Side-chain swaps in a minibinder against an antitermination protein

The target was an antitermination protein from Alteromonadales, possibly a single domain of it: MSIGLLNKLVPQSVALDSVSGGKTEITSSDVAAALGFGNLSPAACNYGLAKYCASKLAANELMAFFNDIIKKQVKTEQWTQGLKSTEGLAQLMMLEGVYGVHCNKCKGRGIAVHCKGGRGISKDCEKCHGTGLGALSERRRAGIANISSSSWDRHWKLRLNSLLVCAYELEEQLHRHLKYQFHR

The starting binder, a miniprotein, was the first baseline: SKFSRATEEAYERLSERFKRKAAENPEDAAQFERHRRELSFLFDFLADEEEFLRRLRAHERWLDAQ

Folding the sequences together gives this model.
């Protein structure tokens, strides 16, 4: 269920082989191979497989890992205000912390929204200034989490930001691992 | 090492600007840190220096507009 929403929000965002305007030194296959070496944590390994290798299994396992972290934090910090379930927050961690939200105007391309048969219109997207990066509005974040807008603004925005640190730490572990494996 | 010293210095300056913006704006830090992490990945893994500079300038334009 939650993977279906992720597919709709981040359809092509993480394919290393399709980086706009240039090719990375590494491919999805290279990432998968690198994850077979060393002692990267299971969560960071699943992060790499979900983000760069399109692994549905790894994405499900990583989302469950985030869900478990959220439940522990809710219990430890007594975060009770308006939370009906933890699933929406785990989904936000996958969207924002793993796949990354794309600019909705250019769909992550960084250039004009309507290409006409080729590379088309050569101007930077006005919304993202050419980065291709976007963000969910606070209204959209609250909706995905199934939390009222007022409770979101008062309590949950900052809590989600603190939870996202976990995803950023996994990304950093993965990045260092890939750098070690490919730039030795 | 794979990019010129001038490119490395430009990257480091912009990365530091994003880091400062995140520290100054804790409620919105996630967006600034995301840009910094994307640049870090591109710096390490994008092969073409001219394309890297194009991407770097796009992130700078975004930051200037904030």
């Amino acid at each position: 269920m939650s993977i279906g929403l992720l597919n709709k929000l981040v359809p092509q965002s993480v394919a290393l082989d399709s980086v706009s305007g240039g090719k990375t030194e590494i491919t999805s296959s290279d990432v998968a191979a690198a994850l077979g070496f060393g002692n990267l944590s299971p969560a960071a390994c699943n992060y790499g497989l979900a983000k760069y290798c399109a692994s549905k299994l790894a994405a499900n396992e990583l989302m469950a890992f985030f869900n478990d972290i959220i439940k522990k934090q809710v219990k430890t910090e007594q975060w009770t205000q308006g939370l009906k379930s933890t699933e929406g927050l785990a989904q936000l961690m996958m969207l924002e912390g793993v796949y990354g939200v794309h600019c909705n105007k250019c769909k992550g391309r960084g250039i004009a929204v309507h290409c006409k048969g080729g590379r088309g219109i050569s101007k930077d997207c006005e919304k993202c200034h050419g980065t291709g990066l976007g963000a969910l509005s606070e209204r959209r974040r609250a909706g995905i989490a199934n939390i009222s807008s007022s409770s979101w603004d008062r309590h949950w925005k900052l809590r989600l930001n603190s939870l996202l640190v976990c995803a950023y730490e996994l990304e950093e572990q993965l990045h260092r691992h890939l750098k070690y494996q490919f730039h030795r | 090492s794979k990019f010129s010293r001038a490119t490395e210095e430009a990257y480091e300056r912009l990365s530091e600007r994003f880091k400062r913006k995140a520290a100054e704006n804790p409620e919105d830090a996630a967006q600034f840190e995301r840009h910094r992490r994307e640049l870090s990945f591109l710096f390490d893994f994008l092969a073409d220096e001219e394309e890297f500079l194009r991407r770097l300038r796009a992130h700078e334009r975004w930051l200037d507009a904030q």

All structures and binding outcomes here are computed predictions, untested by experiment.

Predicted binding of the target after the binder swap K2R remained comparable. The lysine, in a loop at the binder's N terminus, formed a salt bridge with target E25. Arginine kept both the positive charge and the bridge, although it lay near the like charge of target R184. The baseline was unchanged.

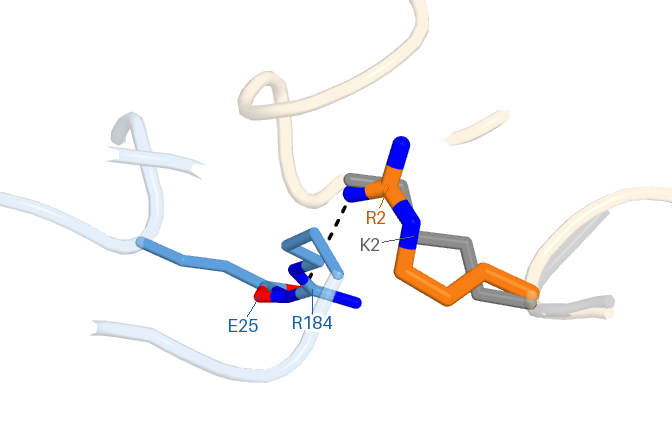
K2R beside target E25 and R184, with the old side chain in gray, the new one in orange and target residues in blue. Here and below, any dashes link polar atoms that lie close in one sampled model; the text follows the consensus of the predictions, so the two can differ.

Under K2R/H59E, modelled binding was essentially unaffected. R2 again paired with target E25. In the binder's third helix, glutamate rested against target T131 as histidine had done, suggesting that this contact did not require a ring. Neither swap was kept.

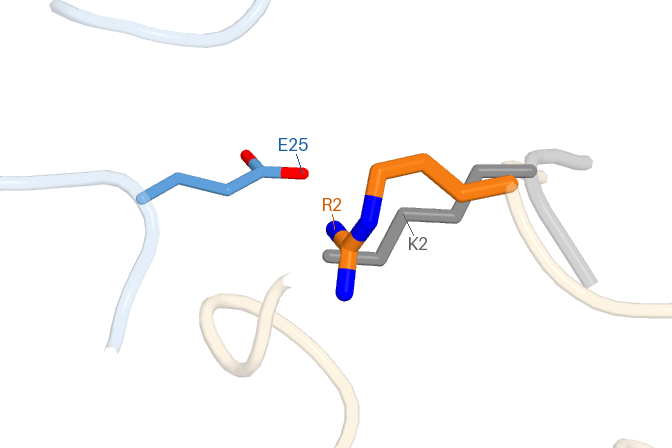
K2R, from the double mutant, with target E25.

Introducing R55P/A65N was predicted to leave binding intact. Both third-helix positions had only grazed the target. Proline now packed against target S20 and asparagine against target H129, while the backbone hydrogen bond between binder A47 and target K23 disappeared. The small gains and the loss may have offset each other, and the baseline stood.

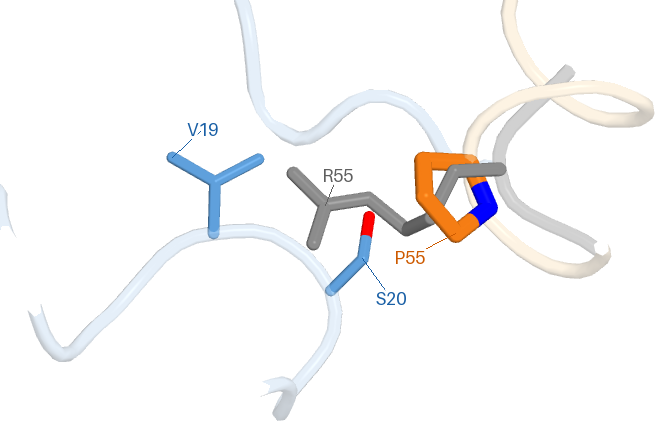
R55P near target V19 and S20.

L46H was a probable wash in the prediction. The leucine, in the loop between the binder's second and third helices, had lain against target G22, whereas the more polar histidine only brushed target K23 and T24. The original contact apparently contributed little. The swap was not retained.

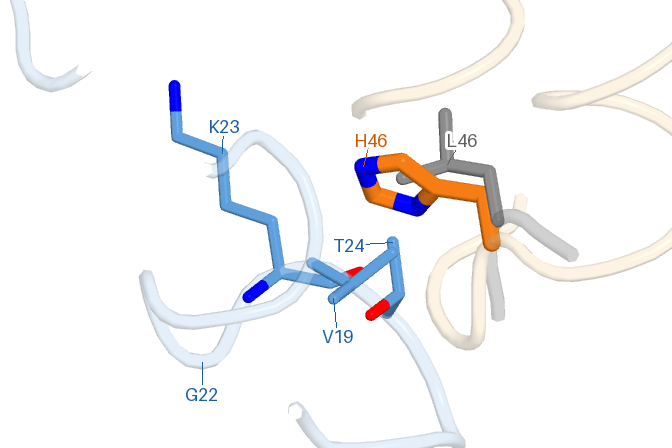
L46H with target V19, G22, K23 and T24.

The E27S mutant was expected to bind about as well as the baseline and was set aside. The glutamate, in the loop before the second helix, made only glancing contact with target N161, and serine was similarly remote from target K157 and N161. There was little interaction here for a shorter, neutral side chain to forfeit.

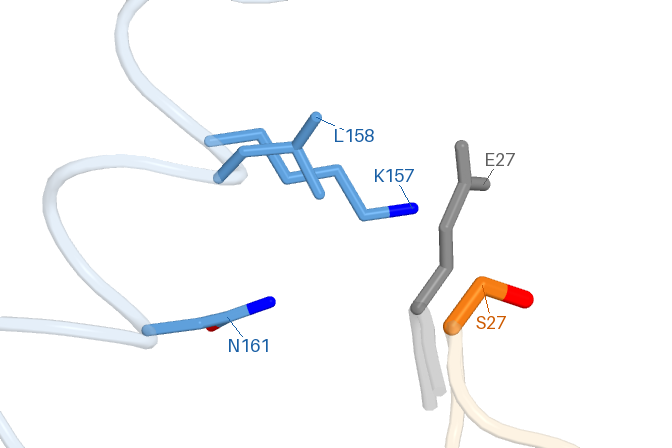
E27S near target K157, L158 and N161.

What R37Y did, in the model, was leave binding as it was. In the binder's second helix, arginine had packed on target Y168 and formed a salt bridge with target E171. Tyrosine gave up the bridge but kept the Y168 contact, and its hydroxyl-bearing ring packed against and hydrogen-bonded to target E172. This looked like an even exchange, and arginine stayed.

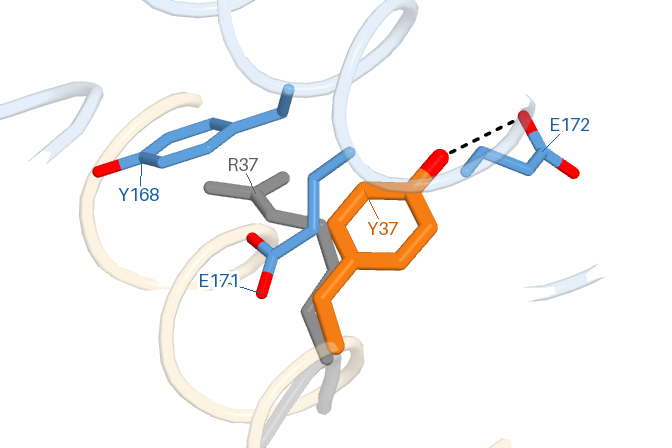
R37Y with target Y168, E171 and E172.

Computed binding after R37H also remained comparable. Histidine retained the contact with target Y168 without replacing the salt bridge, while the backbones of binder P26 and A30 gained hydrogen bonds to target N161 and Y168, respectively. The bridge to target E171 thus seemed dispensable. The baseline did not change.

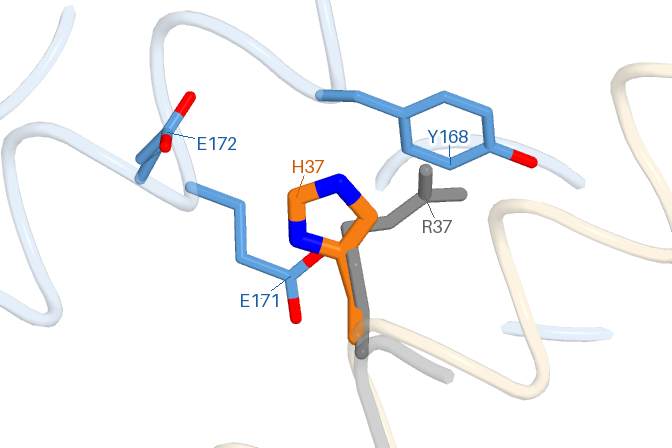
R37H with target Y168, E171 and E172.

Under D44I/A47D, predicted binding was better. Near the end of the second helix, aspartate 44 had hydrogen-bonded to target H175 and formed a salt bridge with target K179; isoleucine packed against both instead. In the following loop, the new aspartate 47 exchanged alanine's backbone bond to target K23 for packing on K23 and T24, close to the like charge of target E25. The binder also shifted, bringing its Y11 into a hydrogen bond with target K179. A nonpolar side chain may have suited the histidine ring and lysine's hydrocarbon stem, but this mutant alone could not separate the two swaps. Both entered the baseline.

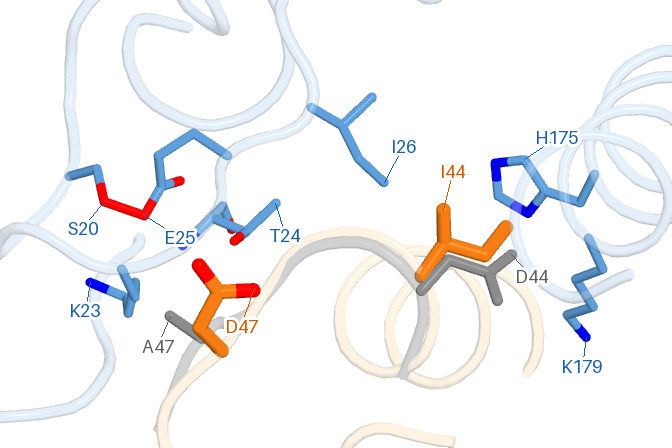
D44I/A47D, with the old binder laid onto the new pose, among target K23, T24, E25, H175 and K179.

Introducing E33L raised predicted binding. The second-helix glutamate had rested on target Y168, near the negative charge of target E172. Leucine removed that pairing of like charges and packed on both V165 and Y168 of the target helix. Nearby, the backbones of binder P26, A29 and A30 gained hydrogen bonds to target N161. A better match to this nonpolar patch plausibly helped seat the start of the binder helix. L33 was carried forward with I44 and D47.

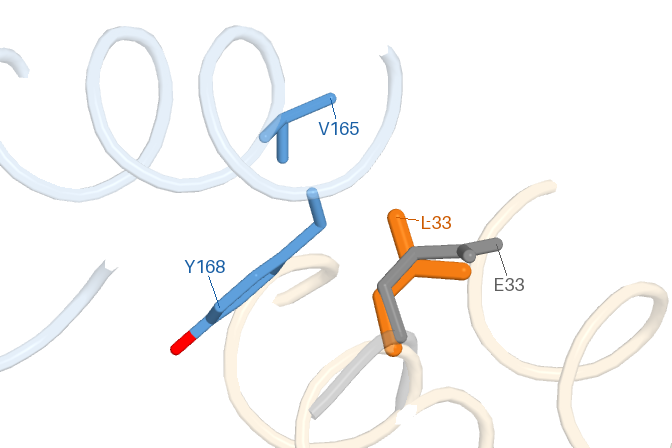
E33L against target V165 and Y168.

I44W was a probable impairment in the model, and a large one. In the current baseline, isoleucine nestled among target H175, L178, K179 and F182. Tryptophan kept H175 and K179 and reached target R184, but lost L178 and F182. The hydrogen bond from binder Y11 to target K179 also went. The indole was presumably too bulky for a recess that accommodated a compact branched chain, and I44 was retained.

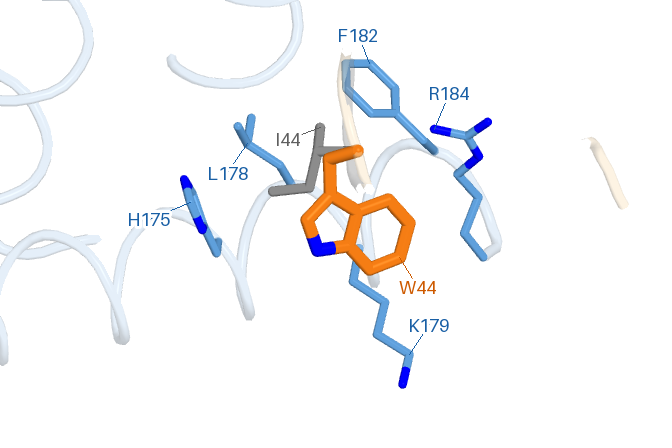
I44W among target H175, L178, K179, F182 and R184.

The E51L mutant was predicted to bind about equally well. In the third helix, glutamate had hydrogen-bonded to target S20, while leucine packed on target G21 and I111. Binder R54 also gained a salt bridge with target D124. Polar and nonpolar arrangements seemed similarly acceptable here, and the baseline stayed.

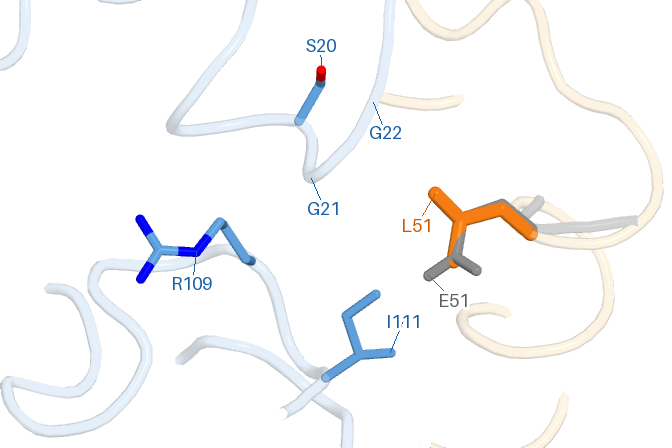
E51L with target S20, G21, G22, R109 and I111.

What L33P did was sharply reduce modelled binding. Proline still touched target Y168 but no longer reached target V165, and the backbone bonds from binder P26, A29 and A30 to target N161 were lost. These were the contacts that had arrived with leucine. Proline lacks the amide hydrogen needed within a helix, so local distortion probably compounded the poorer packing. Leucine remained.

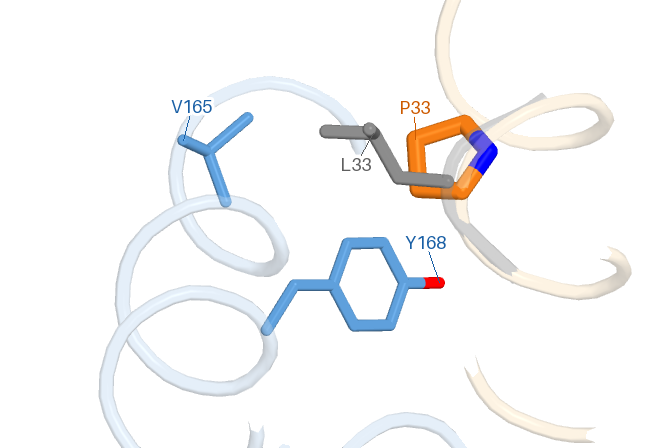
L33P against target V165 and Y168.

Predicted binding after K2H remained comparable. In this baseline the lysine no longer had a steady partner on the target. Histidine packed against and hydrogen-bonded to target H183, while binder R61 lost its bond to the backbone of target H129. A new contact between the chain ends apparently offered little, and the swap was dropped.

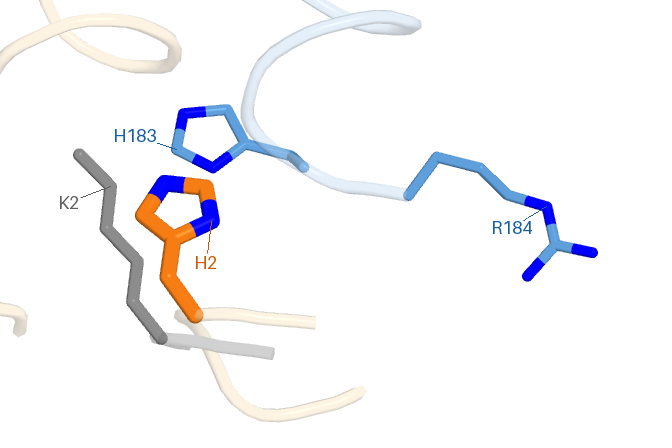
K2H near target H183 and R184.

Under K2L/F43I, computed binding was much the same. Leucine 2, like lysine, found no lasting contact. In the second helix, isoleucine 43 scarcely reached target K179, on which phenylalanine had packed. K179 also lost its hydrogen bonds to binder Y11 and S40 but gained a salt bridge with binder E8, which may have compensated. Neither swap was adopted.

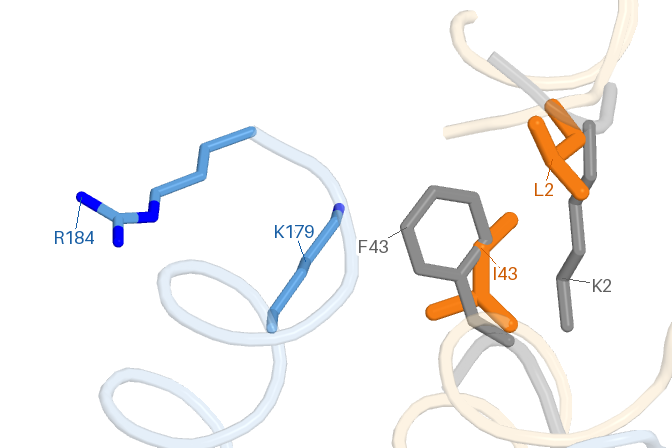
K2L/F43I with target K179 and R184.

Introducing D47A, a return to the starting residue, left predicted binding intact. Aspartate had packed on target T24 and hydrogen-bonded to the backbone of target E25, despite their like charges. Alanine shed these interactions but preserved the backbone-to-backbone bond with target K23 that this baseline also had. The result pointed to I44 as the likelier source of the earlier gain from D44I/A47D. The baseline kept D47.

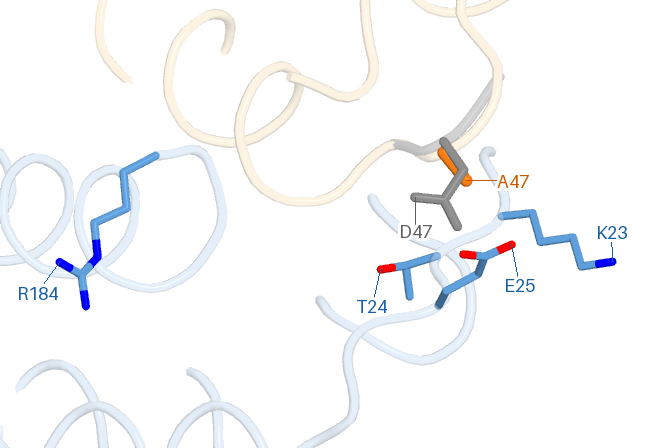
D47A with target K23, T24, E25 and R184.

D28N/R37L came out of the prediction as a probable wash. Loop position 28 only skimmed target N161 with either side chain. Arginine 37 had been bonded to target E171 and the backbones of target E96 and G97, but also lay near the positive charge of target K51. Leucine instead packed on target Y168, E171 and E172. Relief of repulsion may have balanced the lost polar bonds, and the baseline stood.

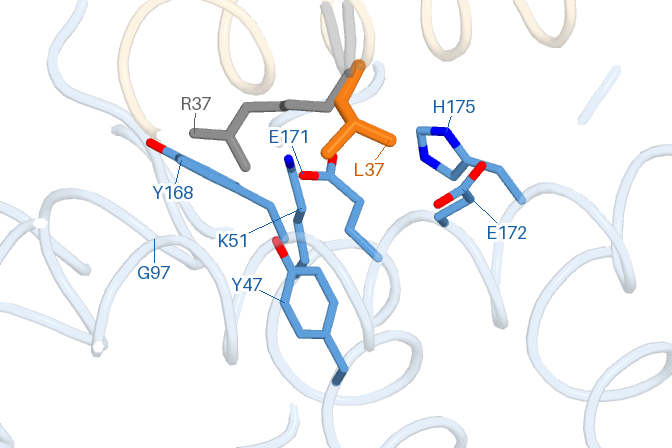
R37L with surrounding target residues including K51, G97, Y168, E171 and E172.

The R37A/L46M mutant was likewise expected to bind about equally well. Methionine took over leucine's nonpolar contact with target V19. Alanine gave up arginine's bonds and was too short to do more than graze target Y168, E171 and H175. Together with the other swaps at 37, this suggested that the many contacts of that arginine brought little net benefit. The mutant was not carried forward.

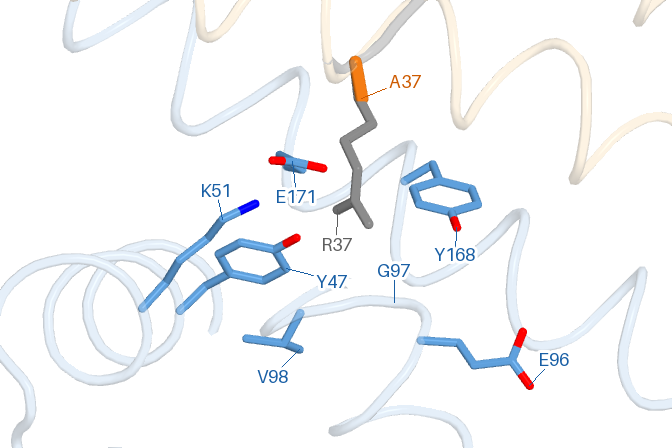
R37A with surrounding target residues including K51, E96, G97, Y168 and E171.

What A29Y/S40R did was greatly reduce predicted binding. Both swaps put large side chains in place of small ones on the second helix. Tyrosine packed on target N161, but the backbone bonds from binder positions 29 and 30 to that residue vanished. Serine 40 had hydrogen-bonded to target H175 and K179, whereas arginine reached toward target E172 and formed a salt bridge with target E171. Added bulk may have unseated the helix, although the loss could not be assigned to either swap alone. Both were discarded.

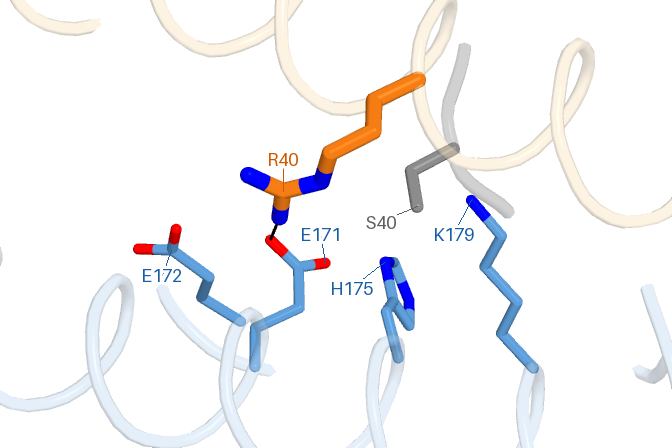
S40R with target E171, E172, H175 and K179.

The best design overall was E33L/D44I/A47D, predicted to bind far better than the starting binder and modelled with a confident interface: SKFSRATEEAYERLSERFKRKAAENPEDAAQFLRHRRELSFLFIFLDDEEEFLRRLRAHERWLDAQ

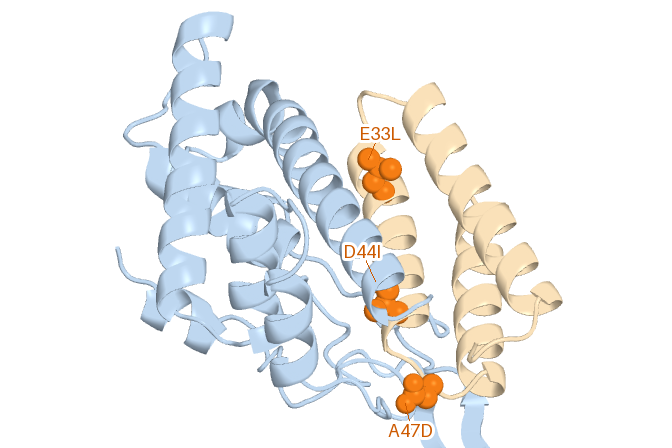
The final complex, with the target in pale blue, the binder in pale orange and the side chains that differ from the start as orange spheres.

The predictions favored a binder whose second helix lay closely along the target helix running from N161 to F182, held by medium-sized aliphatic side chains. Binder position 33 did best with leucine against target V165 and Y168, and position 44 with isoleucine among target H175, L178, K179 and F182. Designs with acidic residues at these sites fared less well, though the evidence at 44 was indirect. Proline at 33 and tryptophan at 44 were strongly disfavored. The small A29 and S40, which bonded to target N161 and to target H175 and K179, respectively, were best not enlarged together.

Other contacts persisted without being tested by a swap: binder F41 and F45 on a nonpolar surface around target Y52, and binder R34, A58 and R61 along the target loop from H129 to G134. Binder positions 2, 27, 28, 37, 43, 46, 47, 51, 55, 59 and 65 tolerated the substitutions tried, and extra polar contacts there brought no clear predicted gain. Above all, the models favored snug nonpolar packing at 33 and 44, with the start of the binder's second helix close enough for its backbone to hydrogen-bond to target N161.